Side-chain replacements in a minibinder against a Paenibacillus DUF1871 protein

The starting design is a helical minibinder of 66 residues, modelled against the strands of a DUF1871 domain-containing protein from Paenibacillus. All structures and binding outcomes here are computed, and none is measured.

Target sequence: MSIIQIITTWDPQNLMTHAPDDEYDYEAKRIENCMIFVESEEDLSERIKQVFFEQFGDDFTKSLEECLKIAKQIIVSDFIINVKVNNKKIYLIEGRKYKFKFNDPEISFNNMIAEVMHIHWIDEDNGENLFYIYVREQKEDYLISVDELLEINNAF

Starting design: LKEIVKEFKKMSEEEAIELGKEYKDKFRKGRIKDPEDQLIMLLLIYKLGPKRDKKKVEKIMDKILN

Co-folded model of the target and the binder:
Amino acid sequence: MSIIQIITTWDPQNLMTHAPDDEYDYEAKRIENCMIFVESEEDLSERIKQVFFEQFGDDFTKSLEECLKIAKQIIVSDFIINVKVNNKKIYLIEGRKYKFKFNDPEISFNNMIAEVMHIHWIDEDNGENLFYIYVREQKEDYLISVDELLEINNAF
Amino acid sequence: LKEIVKEFKKMSEEEAIELGKEYKDKFRKGRIKDPEDQLIMLLLIYKLGPKRDKKKVEKIMDKILN
């Protein structure tokens, strides 16, 4: 499932019986783009409300509580990768492109754009997260751990 | 989970290489989601992966294999 599928199923403007299947693509894309800046479910709920209010104005009548239900549904989804980089909680979208900056600047793929994929592994003692990135420029996969990252940014 | 580790240890190197090709393809298609497939992927990285990747999984594998 994806953010666009969650938003389309929610159908907050009651449009999907009479609209193209891509009716909410714009709103969903804006929400996807902001995910890396979101710090909590509450923060995501406010951004969802803002995106829809900017697009539909007073015709958007869903409460912040309804937006929070959608935010919770998004954040707990298996396509969301939850990592902590330098004590900052970051939500990533599996398969989406990001720019990865590493603590070791001599790594050959430092500051390169990569697609994120993950293997969920919870070490009960340390809570380490391991995931793969695909660096398209190099056509290579790399296994990385969260402790070697300095920051992660949107690719654009 | 222990049965998967036991079966993996019985595999020949040739069998492990073929399984690694299968799991690399599954990984690129986003099909490594359940705990059993994730464990097999970690075992394959530990056995066959590049040195850098082996080091990353080594701590986890020591806990699983002990």

The binder's Phe27, in helix 2, lies against the target's Met117, Ile119 and Tyr132. Helix 3 covers target Ile119, Trp121, Tyr132 and Leu143, and helix 4 extends the cover to Leu130. Around this largely hydrophobic patch, binder lysines and arginines pair with the target's Glu94, Asp123, Asp125, Asp141 and Glu148. Each design is made from the best so far, called the parent, and compared with it.

K33R + I45A is predicted to improve binding greatly. In the binder's loop, Arg33 keeps the lysine's salt bridge to target Glu94 and also rests against His118. In helix 3, Ala45 gives up most of the isoleucine's contact with target Tyr132 and Leu143. Binder Phe27 and the Ile32 backbone also gain contact with His118, so better seating of the loop may explain the gain, though neither replacement is tested alone. This design becomes the parent.

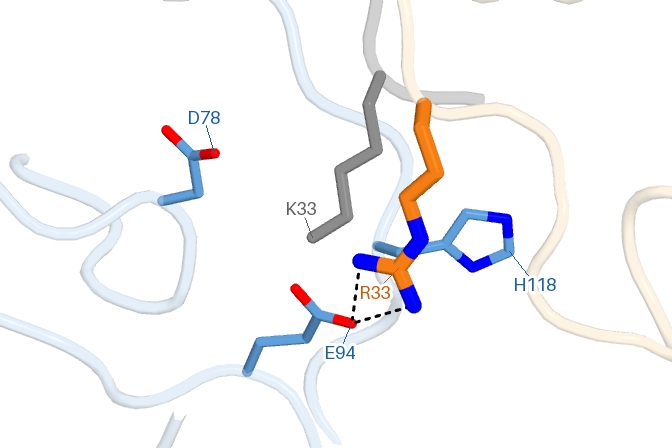
K33R beside target Asp78, Glu94 and His118, with the old side chain gray, the new one orange and target residues blue. Throughout, dashed lines are the polar contacts of just the one model drawn; the text follows the consensus of the predictions, so the two can differ.

Q38H + L42M is predicted to impair binding severely. In helix 3, His38 trades the glutamine's hydrogen bond to the target's His118 backbone for one to the His120 backbone. Met42 keeps the leucine's contacts with target Trp121 and Leu143 and adds His120, Leu130 and Tyr132. Wider contact need not mean a better fit, and the lost hydrogen bond may matter more. The parent stays.

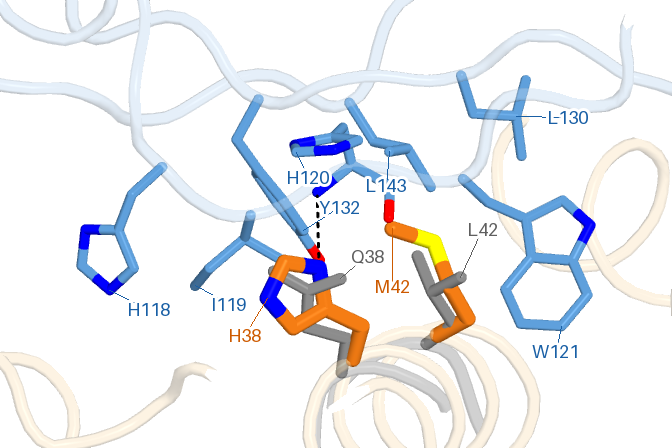
Q38H + L42M among target His118, His120, Trp121, Tyr132 and Leu143.

With R33H + L39M, the prediction is greatly impaired binding. His33 still meets target His118 but loses the Glu94 salt bridge, as expected of a shorter, mostly neutral side chain. Met39, in helix 3, touches target Trp121 as the leucine does, which leaves the lost charge pair as the likelier cause. Neither replacement is kept.

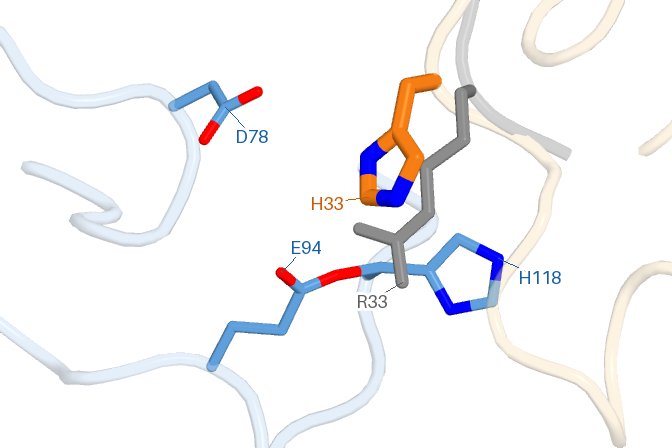
R33H near target Asp78, Glu94 and His118.

L39Y + R52L is predicted to impair binding sharply. Arg52, in helix 4, bridges to target Glu148 and donates a hydrogen bond to the Leu143 backbone. Leucine can do neither and simply leans on Leu143. Tyr39 only grazes target Trp121, despite being larger than the leucine it replaces. New contacts elsewhere apparently fail to compensate, and the parent stands.

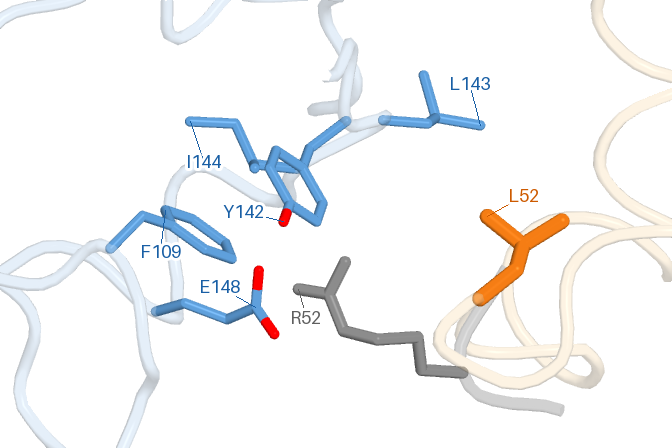
R52L with target Tyr142, Leu143, Ile144 and Glu148.

For R28N + L39K, strongly impaired binding is predicted. Asn28, in helix 2, loses the arginine's salt bridge to target Asp141 and finds no stable partner, although binder Lys24 takes up that acid. Lys39 stays against target Trp121 but brings a charge to a hydrophobic contact. Either change could be costly, and both are dropped.

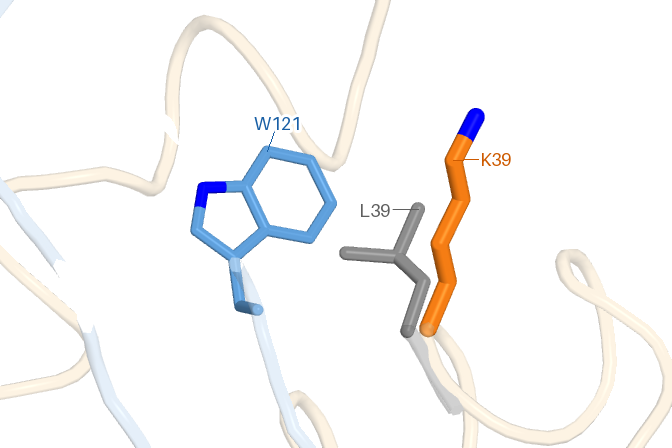
L39K next to target Trp121.

I32P + D53L is predicted to impair binding greatly. In the parent, the backbone of loop residue Ile32 hydrogen-bonds to target His118 while the residue also touches Ile119, and Asp53 in helix 4 lies against target Leu143. The new design cannot be placed reliably on the target, so its contacts are unknown. Proline lacks an amide hydrogen and restricts the backbone, which might disrupt the loop. The parent is retained.

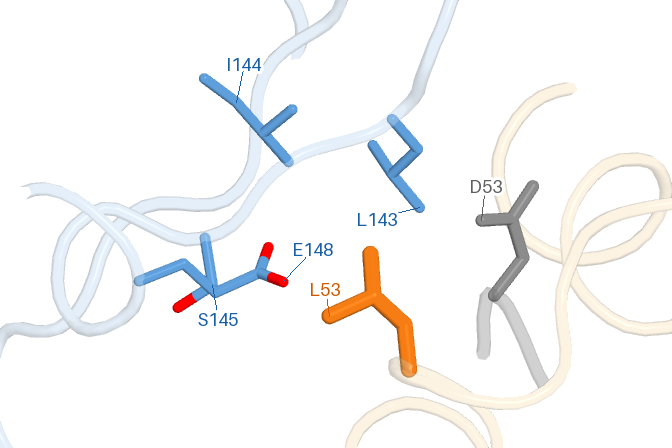
D53L with target Leu143, Ile144, Ser145 and Glu148.

The pair M41I + D53E is predicted to impair binding. Ile41, in helix 3, touches target Ile119 and Tyr132 just as methionine does. Glu53 gains a hydrogen bond to the target's Leu143 backbone, while binder Lys56 loses its own. These exchanges do not clearly explain the result, though branched isoleucine may fit the helix less well. The design is set aside.

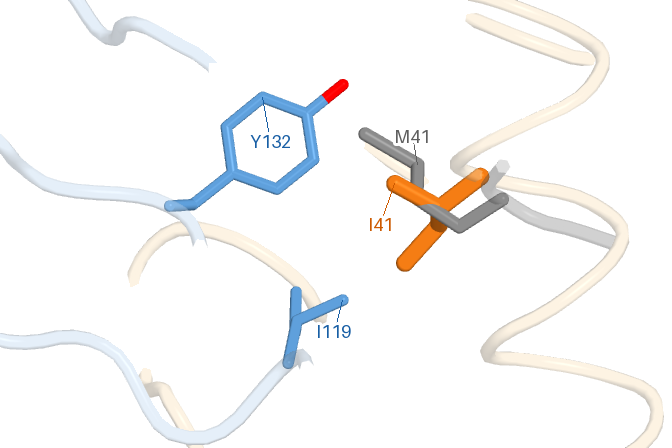
M41I against target Ile119 and Tyr132.

K26Y + R31N is predicted to impair binding. Position 26 in helix 2 and position 31 in the loop only brush target His118, before and after. However, binder Phe27 and Arg33 lose contact with His118, and Met41 with target Tyr132, suggesting an indirect effect on how the binder sits. The parent is unchanged.

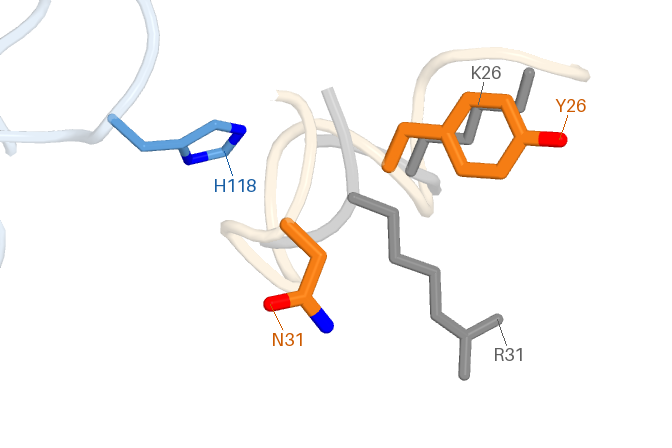
K26Y + R31N near target His118.

Impaired binding is predicted for L1H + F27M. Met27 retains target Met117, Tyr132 and Asp141 but misses His118 and Ile119, which the broad phenyl ring also reaches. At the binder's N terminus, His1 loses the leucine's contact with target Trp121. Thinner hydrophobic coverage is a plausible cause, along with the loss of the backbone hydrogen bond at binder Ile32. Neither replacement carries forward.

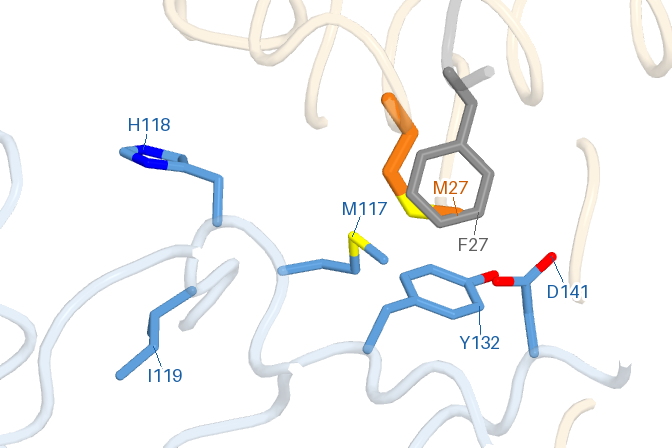
F27M among target Met117, His118, Ile119, Tyr132 and Asp141.

I32V + R33Y is predicted to impair binding by a wide margin. Val32 loses both the backbone hydrogen bond to target His118 and the contact with Ile119. Tyr33 leaves target Glu94 and His118 to lie against Asp78. The loop appears to lose its anchoring, and the parent stays.

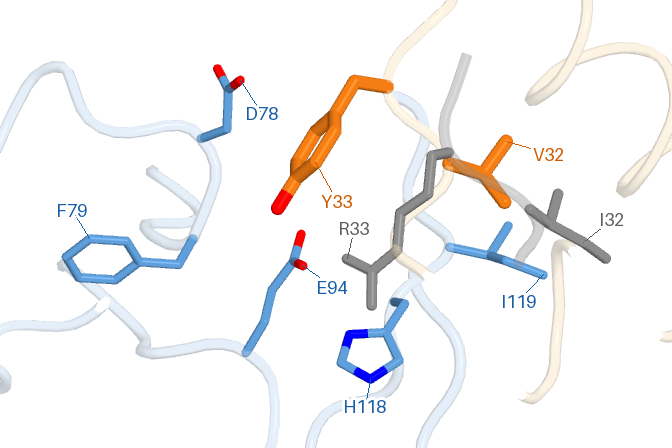
I32V + R33Y with target Asp78, Glu94, His118 and Ile119.

R31E + M41F is predicted to improve binding. Phe41 meets the same target residues as methionine, Ile119 and Tyr132, and a rigid aromatic ring may fill that space better. Position 31 reverses its charge but still only skims target His118. With the partners unchanged, the contacts cannot show which replacement helps. Both enter the new parent.

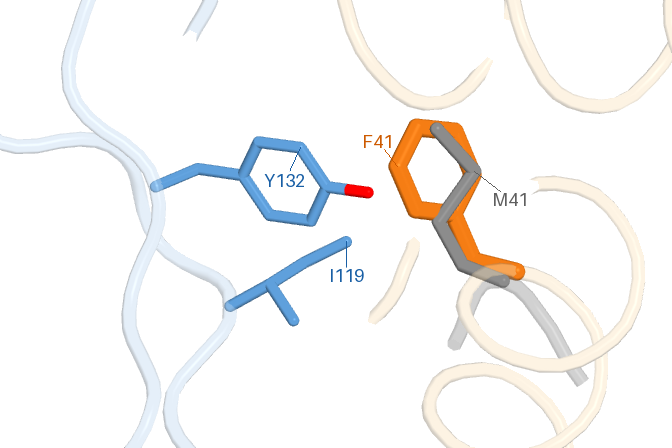
M41F against target Ile119 and Tyr132.

For L1M + K24Y, the prediction is improved binding. Met1 has less contact with target Trp121 than the leucine, and Tyr24, in helix 2, just reaches target Asp141 where the lysine has no lasting partner. These light contacts explain little. The gain may arise in helix 4, where binder Lys59 and Ile60 now meet target Glu128 and Lys63 hydrogen-bonds to the target's Asp125 backbone. This design takes over as the parent.

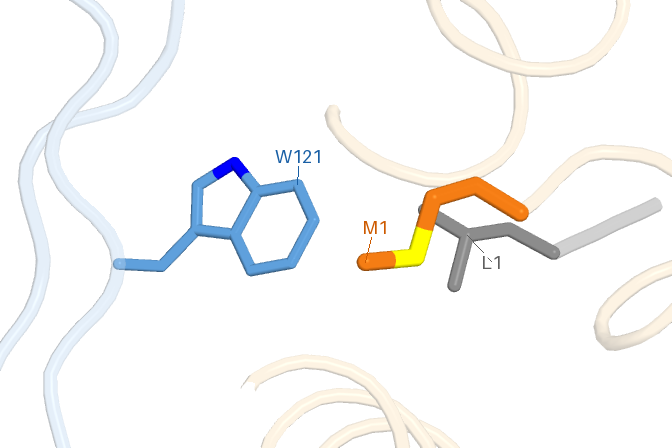
L1M beside target Trp121.

A45N + I60T is predicted to impair binding severely. Ile60 spans target Trp121, Glu128 and Leu130, whereas the smaller, polar threonine reaches only Trp121. Asn45 puts an amide near target Tyr132 and Leu143 while hardly engaging either. Both add polarity near hydrophobic surface, probably at a cost, and binder Arg28 also loses its salt bridge. The parent stands.

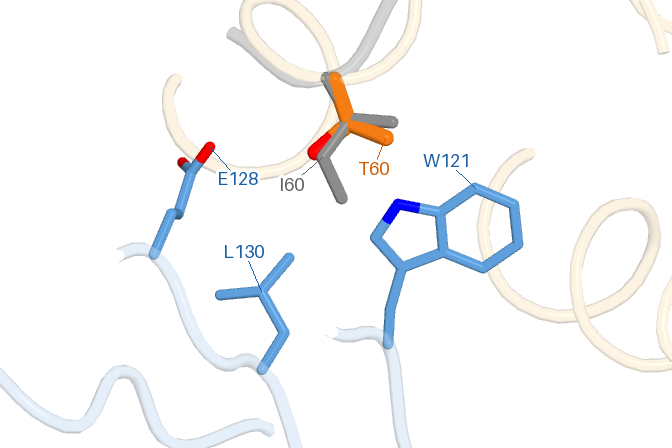
I60T with target Trp121, Glu128 and Leu130.

Together, R28E + A45M are predicted to impair binding. Glu28 loses the salt bridge to target Asp141 and now shares its charge, so the two may repel. Met45 makes no more of target Tyr132 than alanine does, and binder Phe27 loses contact with that ring. Both replacements are dropped.

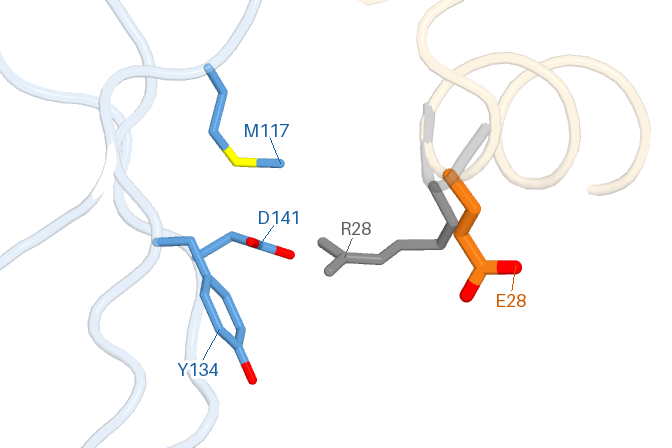
R28E near target Met117, Tyr134 and Asp141.

Greatly impaired binding is predicted for F41L + I60E. Leu41 keeps target Ile119 but no longer reaches Tyr132. Glu60 keeps target Trp121 but loses Leu130 and Glu128, plausibly because a carboxylate suits neither a hydrophobic nor an acidic neighbour. Binder Gln38 also loses its hydrogen bonds to the target backbone. The parent is retained.

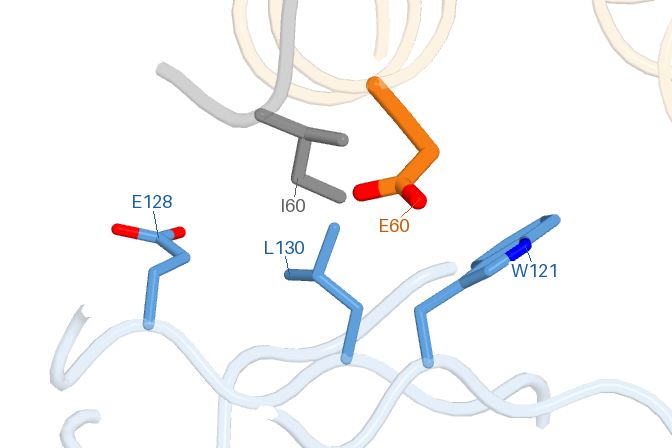
I60E with target Trp121, Glu128 and Leu130.

E31R + R33K, which restores two starting loop residues, is predicted to impair binding. Arg31 remains at the fringe of target His118, and Lys33 preserves both the Glu94 salt bridge and the His118 contact, so the contacts offer no explanation. The result suggests that Glu31, Arg33 or both contribute, and the parent keeps them.

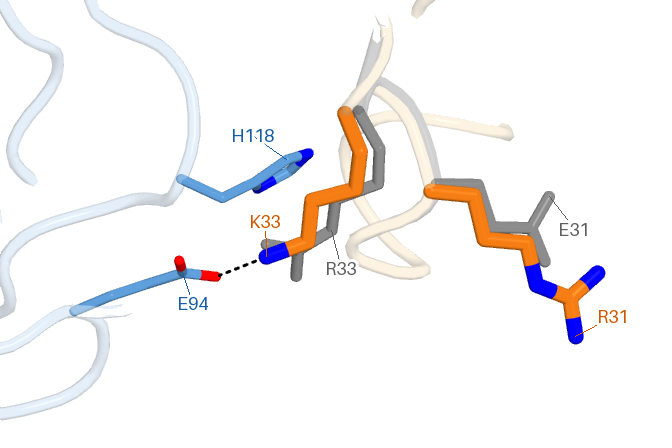
E31R + R33K near target Glu94 and His118.

The best design overall is L1M + K24Y + R31E + K33R + M41F + I45A. This set is predicted to improve binding greatly over the start, and its interface is modelled with confidence.

Final design: MKEIVKEFKKMSEEEAIELGKEYYDKFRKGEIRDPEDQLIFLLLAYKLGPKRDKKKVEKIMDKILN

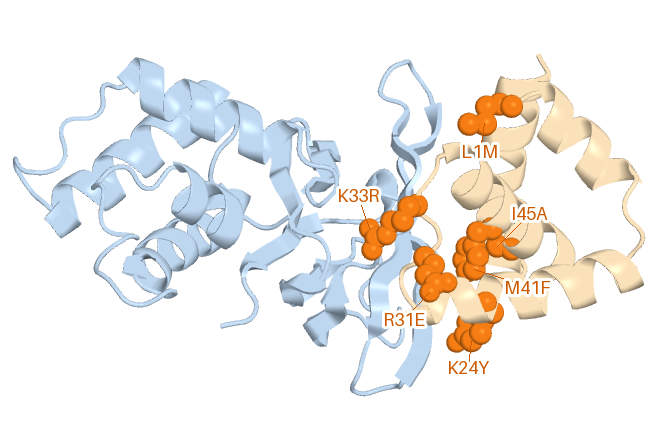
The final complex, with the target pale blue, the binder pale orange and side chains that differ from the start as orange spheres.

The predictions favor a binder that covers the target's exposed strands with substantial hydrophobic side chains: aromatic Phe27 and Phe41 over target Ile119 and Tyr132, and aliphatic Leu39, Leu42 and Ile60 around target Trp121. Binder position 45 fares best as a small alanine. Since replacements always come in pairs, each single-position preference is an inference.

Around that core, the predictions favor long, positive side chains facing target acids: Arg28 to Asp141, Arg33 to Glu94, Arg52 and Lys56 to Glu148, and Lys63 to Asp123. They also favor keeping the hydrogen bonds of binder Ile32 and Gln38 around target His118, and those of Arg52 and Lys56 to the target's Leu143 backbone. Peripheral position 31 accepts an acid. The changes to avoid, by these predictions, are removing the positive charge at 28, 33 or 52, putting proline at 32, enlarging 45, giving up the ring at 27 or 41, and placing polar or charged side chains at 39 or 60.